User: The target is an HPr family phosphocarrier protein from Eubacteriales.

Target sequence: MYSVEISVNNATGLHARPAAQLVGKAQKFSSKLIIHYNGKQADIKSIISVLAAGIKSGSVVTLEAEGSDEVEAANAIKELIESFTD

Starting antibody Fv, with heavy (HC) and light (LC) chains each numbered sequentially: VH: QVKLQQSGAEFVKAGASVKLSCKTSGYTINNQLIHWVKQSPGQGLEWIGEIIPYDDKTNYNQKFKGKATLTVDKSSSTAYMHLNSLTSEDSAVYYCTSKRAYIESWGQGTTVTVSS VL: DIELTQSPLSLPVSLGDQASISCTSSQSLLNRLGRYSLHWYLQKPGQSPKLLIYTASNRASGVPDRFSGSGSGTDFTLKISRVEAADLGIYFCSQSLNNTVTFGGGTKLEIK

Here is the predicted structure of the unmutated complex.
């Protein structure tokens, strides 16, 4: 298992278009990908799970990855989330 | 299949330093977690630390901070462990391991013998 | 620091016997994904350690089903239903909670 901390610095957080982009990217990896936020878990391969988590701008979240591509997946997701500008 | 080939045995005097190598093949080193483990006489195992080749981030067992330094040369797919200020207590077999979740490969071990 | 205590230190058996090895942790090994971060390794004579059981009860690839792990919280057990000559060596429990790793002291499985 591999984990990274991710800063959500875009104005809208992980809602609408950022959430759709995140889910689409996450689904390309075979690893299990879970964000921890405010004592809750979000499966980032599920748009419903990401939207339900309500991850806001200014948050720091923990991404845990478990699978054969866990390092590659976790770092790709971190780069994507931290690249959001809207 | 990931393979780990470790450097040969080391016979060194107390106070010296050694640099052990661990060459990986069969999978990109960037997507692995590389761990180092010490096996003391009497067969006890101690975790020394890990290095994440993707970003060179390291995490050490507190006991080995200042003793061990972990590095990676990505162009040669080789992990290294530097041990400084050797004493007889550093005489052991040292393993490198590659981890991806619960898929693990272990090197054959490198024996370090420290003489006074 | 999380300490792991194995018992027994030495376990003499006859071929075909059931063997049982205990590992006790100084604190709960439950991780944030709801799994116990407790693993079992076998080191055969002259070989590197090899993963047998991960997350308390899951067999690693290629491990025979006569090996089973169980337990929760702080108390864990490895069982071998019918010991074979190939099972001889030293068994270690290991924990990986909170990005640190510790090992138990080991249990030597040997033939009477």
């Amino acid at each position: 298992m591999y984990s990274v901390e991710i800063s959500v610095n875009n104005a809208t957080g992980l809602h609408a278009r950022p959430a759709a982009q995140l889910v689409g990217k996450a689904q390309k990896f075979s690893s299990k990908l879970i964000i921890h936020y405010n004592g809750k878990q979000a499966d980032i391969k599920s748009i419903i799970s990401v939207l339900a988590a309500g991850i806001k701008s200014g948050s720091v979240v923990t991404l845990e990855a478990e699978g054969s591509d866990e390092v590659e997946a976790a770092n790709a997701i971190k780069e994507l989330i931290e690249s959001f500008t809207d | 299949q990931v393979k780990l080939q470790q450097s040969g045995a080391e016979f060194v005097k107390a106070g010296a330093s050694v640099k052990l190598s661990c060459k990986t093949s069969g999978y990109t080193i960037n997507n692995q977690l590389i761990h180092w483990v010490k096996q003391s006489p009497g067969q006890g195992l101690e975790w020394i630390g890990e290095i994440i080749p993707y970003d060179d981030k390291t995490n050490y067992n507190q006991k080995f901070k200042g003793k061990a330094t972990l590095t990676v040369d990505k162009s040669s797919s080789t992990a290294y462990m530097h041990l400084n200020s050797l004493t007889s207590e550093d005489s052991a077999v040292y393993y490198c391991t590659s981890k991806r979740a619960y898929i693990e490969s272990w090197g054959q071990g490198t024996t370090v013998t420290v003489s006074s | 620091d999380i300490e792991l205590t194995q018992s027994p230190l030495s376990l003499p058996v006859s071929l075909g016997d059931q063997a049982s090895i205990s590992c006790t942790s100084s604190q709960s090994l439950l991780n944030r994904l709801g799994r116990y971060s407790l693993h079992w390794y076998l080191q055969k004579p002259g070989q590197s350690p090899k993963l047998l059981i991960y997350t308390a009860s899951n067999r690693a690839s290629g491990v025979p089903d006569r090996f089973s792990g169980s337990g929760s919280g702080t108390d864990f057990t490895l069982k071998i239903s019918r010991v074979e000559a190939a099972d001889l060596g030293i068994y270690f429990c290991s924990q990986s909670l909170n990005n640190t790793v510790t090992f138990g002291g080991g249990t030597k499985l040997e033939i009477k």

Advisor: All structures and binding effects here are computed, not measured, and may be mistaken.

User: Any binding penalty from HC D55N, A101S and Y102N?

Advisor: None; the prediction is a bonus, and this variant becomes the template. The pose shifts. In CDR-H2, N55 hydrogen-bonds to target E79, which the acidic D55 would plausibly repel. In CDR-H3, S101 keeps the backbone hydrogen bond to target E70 and adds one to M1, while N102 gives up the tyrosine's contact with E66. No single substitution can take the credit.

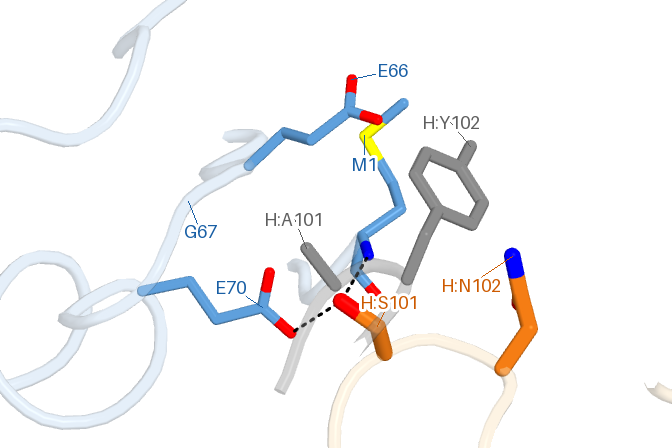
HC A101S and Y102N by target M1, E66, G67 and E70, with old side chains gray, new ones orange and target residues blue. Throughout, dashed lines are the polar contacts of just the one model drawn; the discussion ignores those that don't recur across predictions.

User: What would you expect HC L33M, HC Y54W and LC L33R to do to binding strength?

Advisor: Probably weaken it greatly. HC M33 still packs on target Y2 and V71, HC W54 extends its helix contact to E79, and LC R33 gains a salt bridge to E64. HC N55 loses its bond to E79, but the contacts hardly explain so large a drop.

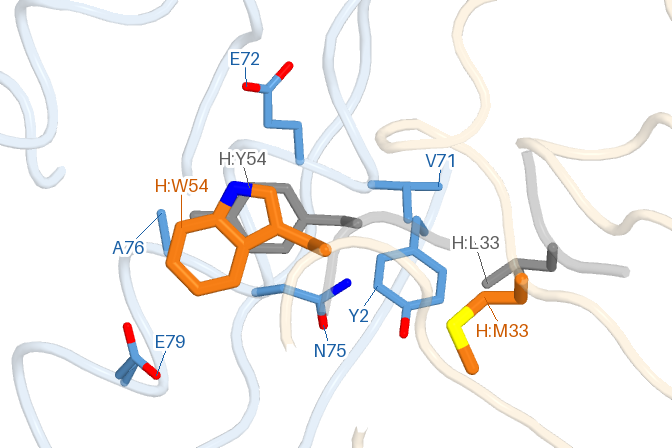
HC Y54W and L33M by target Y2, V71, E72, N75, A76 and E79.

User: How do HC T28S, L33K and S101A change affinity?

Advisor: They probably lower it sharply. Position 28 stays out of contact, and A101 loses both of the serine's hydrogen bonds as the pose moves. K33 pairs with target E70 but leaves Y2, and a charge may be ill suited to the greasy patch that leucine covers.

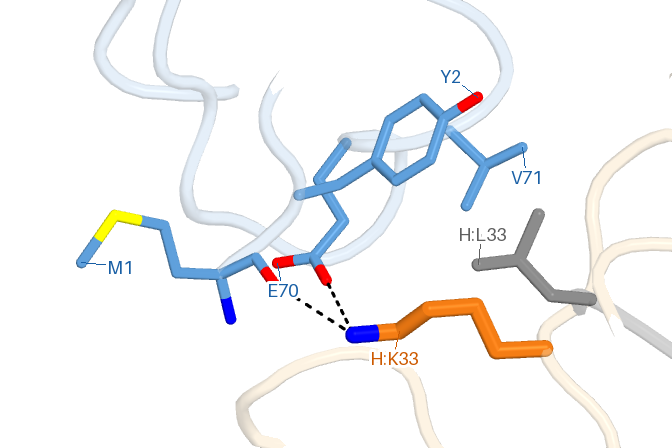
HC L33K by target M1, Y2, E70 and V71.

User: Do HC N30P, HC R100L and LC R32V leave affinity intact?

Advisor: No, predicted affinity drops. HC position 30 remains peripheral, and HC L100 packs on target E70. LC V32 trades a salt bridge with target E5 for packing on T62, while HC N31 and S101 each lose a hydrogen bond. Removing two arginines may also lessen attraction to this acidic surface.

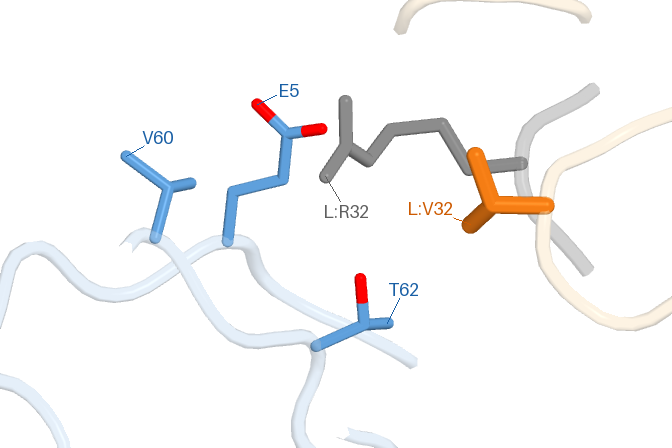
LC R32V by target E5, V60 and T62.

User: Does HC N31P improve complementarity at the interface?

Advisor: No, modelled binding is about unchanged, and the template stays. Proline gives up packing on target D69 and a hydrogen bond to the E72 backbone. Neighbouring HC Q32 appears to compensate, touching D69 and bonding to the backbone of E70 and V71.

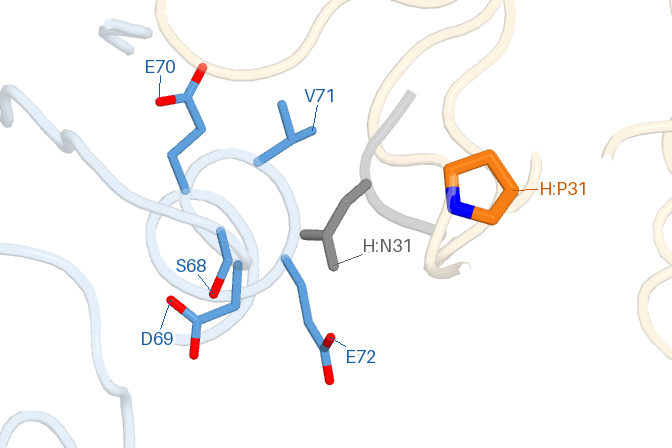
HC N31P by target residues S68 through E72.

User: Claim: the HC I52N, Y54N, S101L variant binds better than the template. Agree or disagree?

Advisor: Disagree; it is predicted to bind far worse. No reliable pose emerges, so new contacts are unknown. In the template, I52 and Y54 cover the target helix around N75, which small polar asparagines may do poorly. Leucine also removes the hydroxyl at 101.

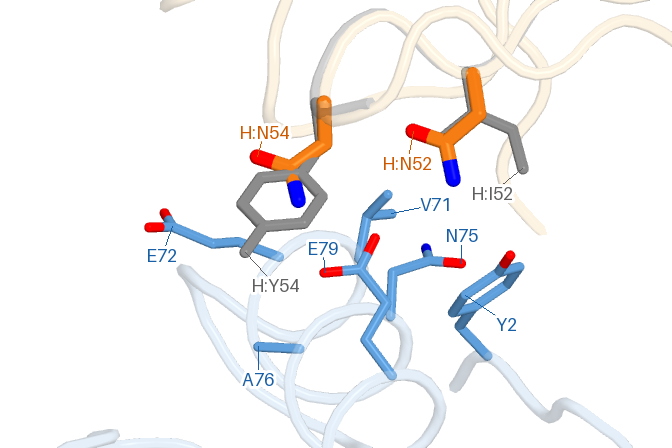
HC Y54N and I52N, laid onto the template's pose, by target Y2, V71, E72, N75 and E79.

User: Is there a binding penalty from LC R32L, L33F and N99R?

Advisor: None is predicted, and no bonus either, so the template stands. F33 spreads from target H36 and T62 onto M1, S3 and E64. That may offset L32 losing the E5 salt bridge and the heavy chain losing hydrogen bonds. R99, in CDR-L3, only grazes the target.

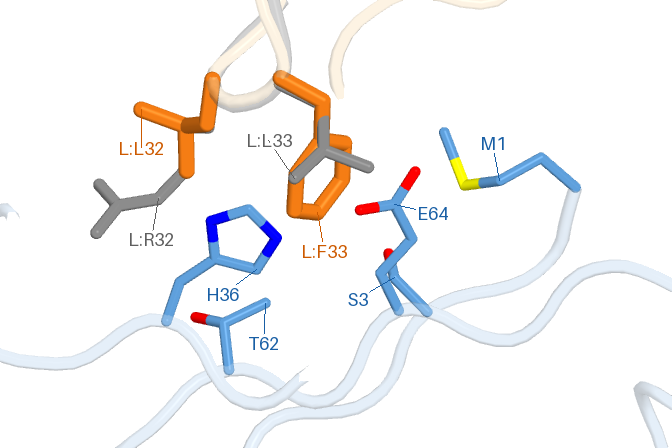
LC L33F and R32L by target M1, S3, H36, T62 and E64, with the old binder laid onto the new pose.

User: What should LC L33Y alone do to binding strength?

Advisor: Probably weaken it. This CDR-L1 tyrosine hydrogen-bonds to target T62 but loses the leucine's packing on H36. HC S101 also loses its bond to target M1, and HC Y54 replaces N55 at E79. In this setting, the new polar contact apparently does not repay the losses.

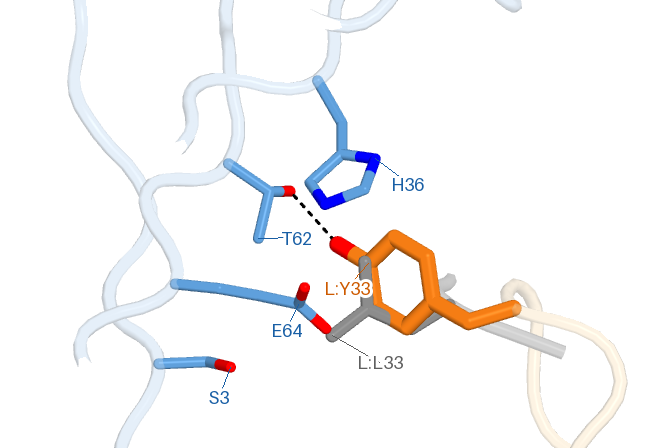
LC L33Y by target S3, H36, T62 and E64.

User: How does HC Y54G change affinity?

Advisor: It probably lowers it a great deal. The tyrosine lies on target E72, N75 and A76, whereas glycine has no side chain to cover that helix. HC L33 also slips off target V71. As a lone substitution, this suggests the ring is an anchor.

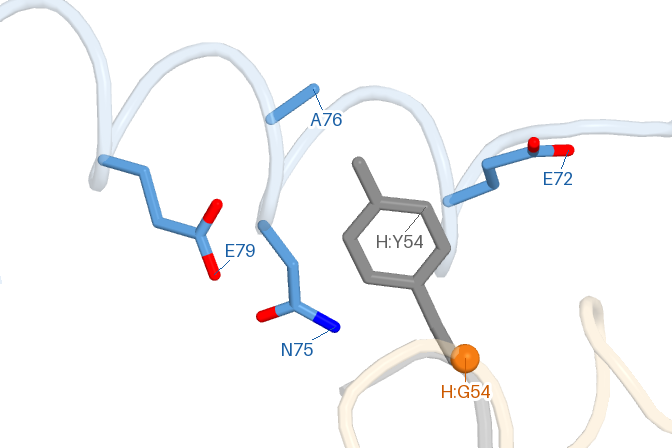
HC Y54G by target E72, N75, A76 and E79.

User: Does affinity stay intact with HC Y27W, N30D and N31R?

Advisor: No, it is expected to drop. W27 loses the hydrogen bond to the target S68 backbone. R31 still packs on D69 but no longer bonds to E72, and D30 puts a negative charge near that glutamate. Any of these CDR-H1 changes could contribute.

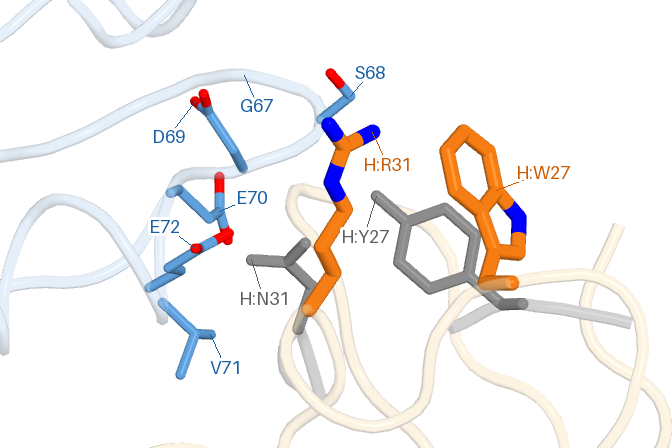
HC N31R and Y27W by target residues G67 through E72.

User: Does HC I52P make the interface more complementary?

Advisor: No, predicted binding is much worse. Isoleucine packs on target N75, while proline merely brushes Y2. The pose shifts, and despite new CDR-H3 hydrogen bonds, HC L33, Y54 and N55 lose contacts with target V71, E72 and E79, respectively. Proline may distort CDR-H2.

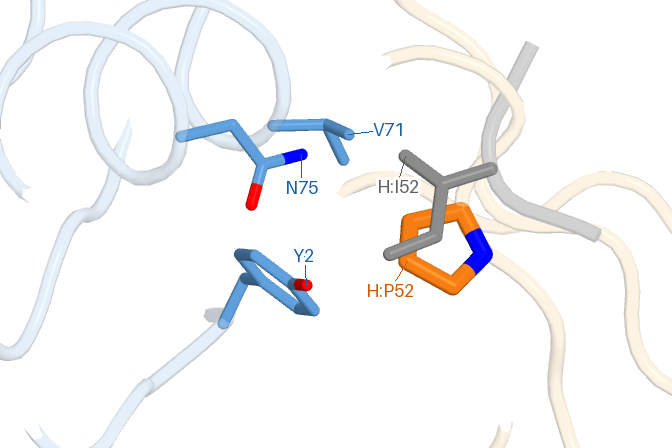
HC I52P by target Y2, V71 and N75.

User: Claim: HC Y27D, HC S101G and LC L33Y together beat the template. Agree?

Advisor: Agree, the variant is predicted to bind better and becomes the template. HC D27 loses the bond to target S68, and HC G101 keeps only the backbone bond to E70. LC Y33 now packs on target M1 and E64 and hydrogen-bonds to E64. HC N31 gains contacts with V71 and E72, and HC Y54 takes over the E79 bond. Since LC L33Y alone is unfavorable, the heavy-chain substitutions seem to matter, perhaps by letting the loops settle differently.

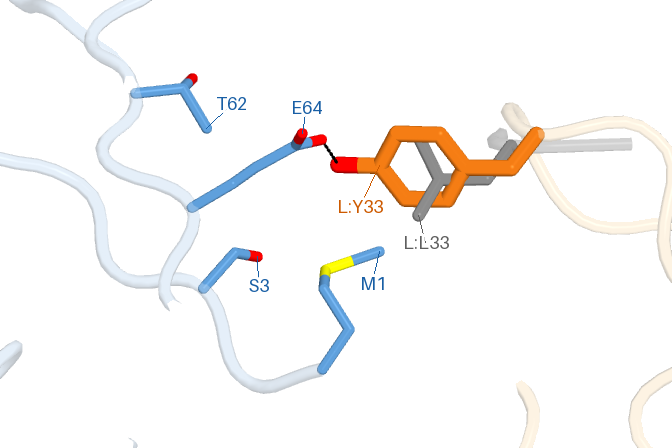
LC L33Y by target M1, S3, T62 and E64, with the old binder laid onto the new pose.

User: Any penalty from HC N31K, I52Q and R100E?

Advisor: Yes, a large predicted one, with no dependable pose. In the template, I52 is now marginal, but N31 bonds to the backbone of target S68, V71 and E72, and R100 to that of G67 and S68. Lysine may not reproduce the asparagine's network, and glutamate would face the acidic target E70.

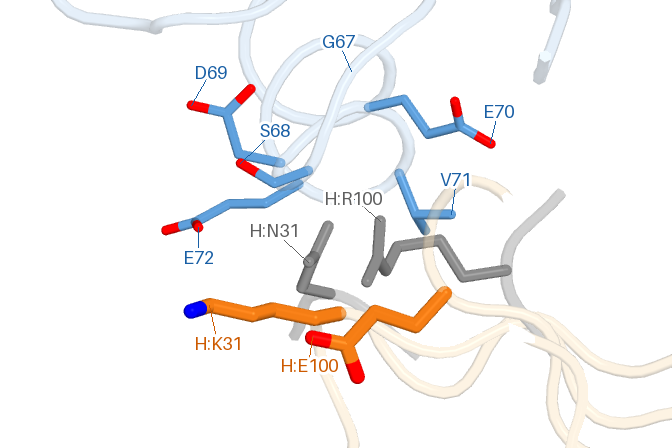
HC N31K and R100E by target residues G67 through E72.

User: What do you expect of HC T28R, HC N31S and LC Y33H for binding strength?

Advisor: They probably weaken it. HC R28 gains a salt bridge to target E72, and LC H33 keeps the E64 bond while moving from M1 to H36 and T62. HC S31, however, seems too short for the asparagine's hydrogen bonds, and HC Y54 loses hold of target E79.

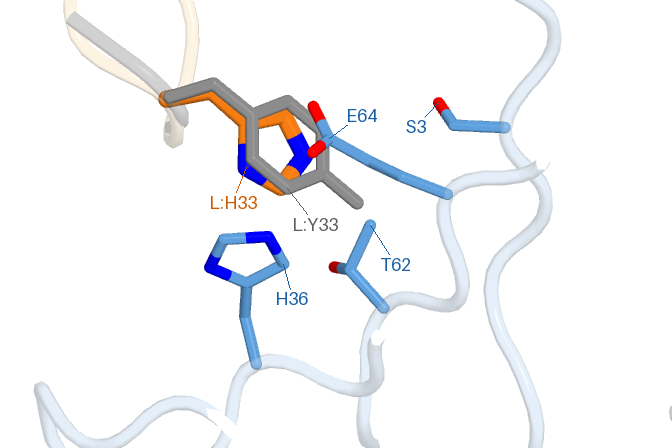
LC Y33H by target S3, H36, T62 and E64, with the old binder laid onto the new pose.

User: How does HC T28Y affect affinity?

Advisor: It probably lowers it steeply. Both residues only skim target E72, but HC N31 loses its contacts with S68, D69 and V71. The bulky ring may disturb CDR-H1, outweighing a new salt bridge from LC R35 to target E64.

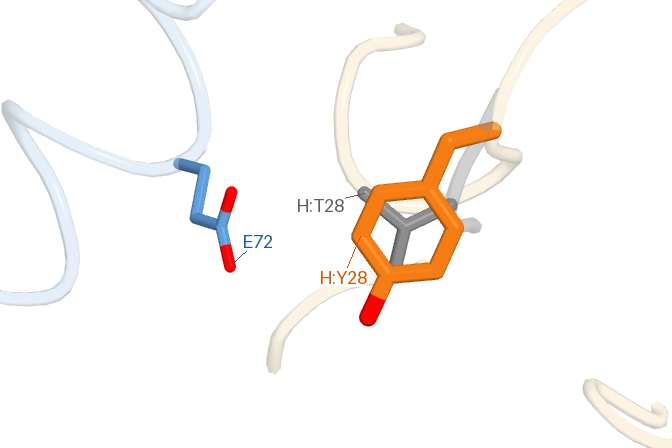
HC T28Y by target E72.

User: Do HC N31S, I52L and Y54R preserve affinity?

Advisor: No, predicted affinity falls heavily, and no pose is trustworthy. I52 has little contact to lose, but the variant replaces both the N31 amide and the Y54 ring on target N75, A76 and E79. Arginine's charge suits E79 in principle, yet may not replace flat aromatic packing.

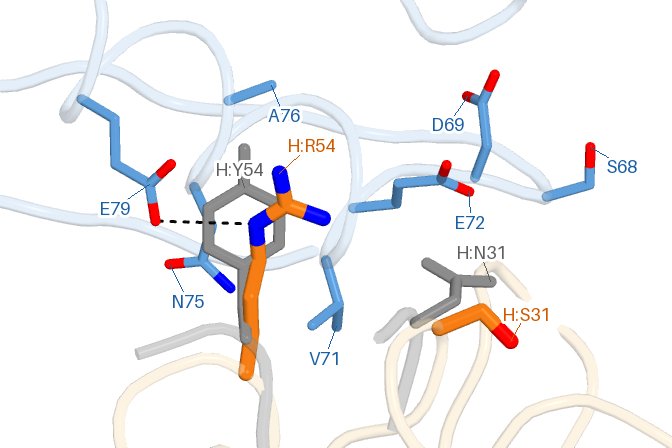
HC Y54R and N31S by target S68, D69, E72, N75, A76 and E79.

User: Do HC Y54H, HC R100G and LC Y33N improve complementarity?

Advisor: No, computed binding is far worse. HC H54 holds only target N75, and HC G100 loses the arginine's bonds to G67 and S68. LC N33 hydrogen-bonds to target S3 and E64 but leaves M1. All three side chains shrink, so lost coverage is a likely cause.

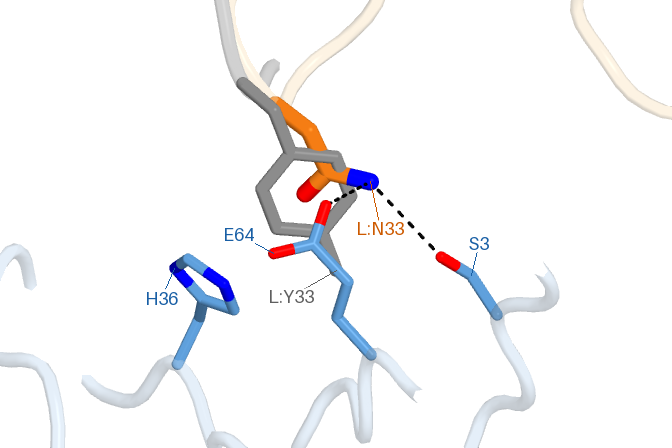
LC Y33N by target S3, H36 and E64, with the old binder laid onto the new pose.

User: Claim: LC Y33W binds better than the template. Agree or disagree?

Advisor: Agree, it is predicted to bind better and is carried forward. Tryptophan gives up the hydrogen bond to target E64 but keeps packing on M1 and E64 and adds H36 and T62. Broad coverage of these strands seems worth more than that bond.

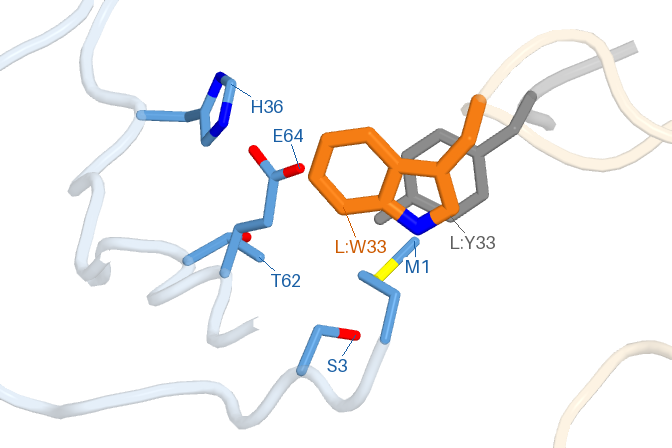
LC Y33W by target M1, S3, H36, T62 and E64.

User: Which design is best overall, and what does this target want?

Advisor: That last variant, predicted to bind far better than the start. It carries HC Y27D, D55N, A101G and Y102N, plus LC L33W.

Final sequence: VH: QVKLQQSGAEFVKAGASVKLSCKTSGDTINNQLIHWVKQSPGQGLEWIGEIIPYNDKTNYNQKFKGKATLTVDKSSSTAYMHLNSLTSEDSAVYYCTSKRGNIESWGQGTTVTVSS VL: DIELTQSPLSLPVSLGDQASISCTSSQSLLNRWGRYSLHWYLQKPGQSPKLLIYTASNRASGVPDRFSGSGSGTDFTLKISRVEAADLGIYFCSQSLNNTVTFGGGTKLEIK

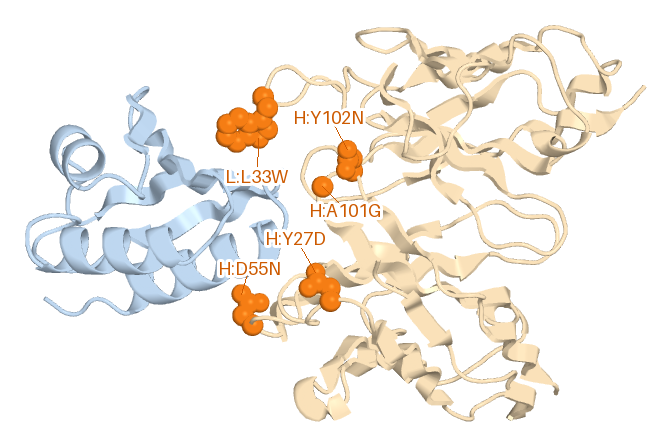
The whole final complex, with the target pale blue, the binder pale orange and side chains that differ from the start as orange spheres.

The predictions favor two aromatic anchors: tyrosine at HC 54 on the target helix at N75, A76 and E79, and tryptophan at LC 33 across target M1, H36, T62 and E64. Between them, HC L33 supplies hydrophobic packing on target Y2 and V71.

Along target G67 to E72, they favor hydrogen bonds to the backbone, made by asparagine at HC 31 and arginine at HC 100, with a small residue at HC 101 bonding to E70. HC 31 does tolerate proline in an earlier template, where Q32 steps in.

They argue against stripping the HC 54 ring, proline at HC 52 and a bulky aromatic at HC 28. New salt bridges are no guarantee on this acidic surface: variants that gain one while disturbing the established contacts are predicted to bind worse.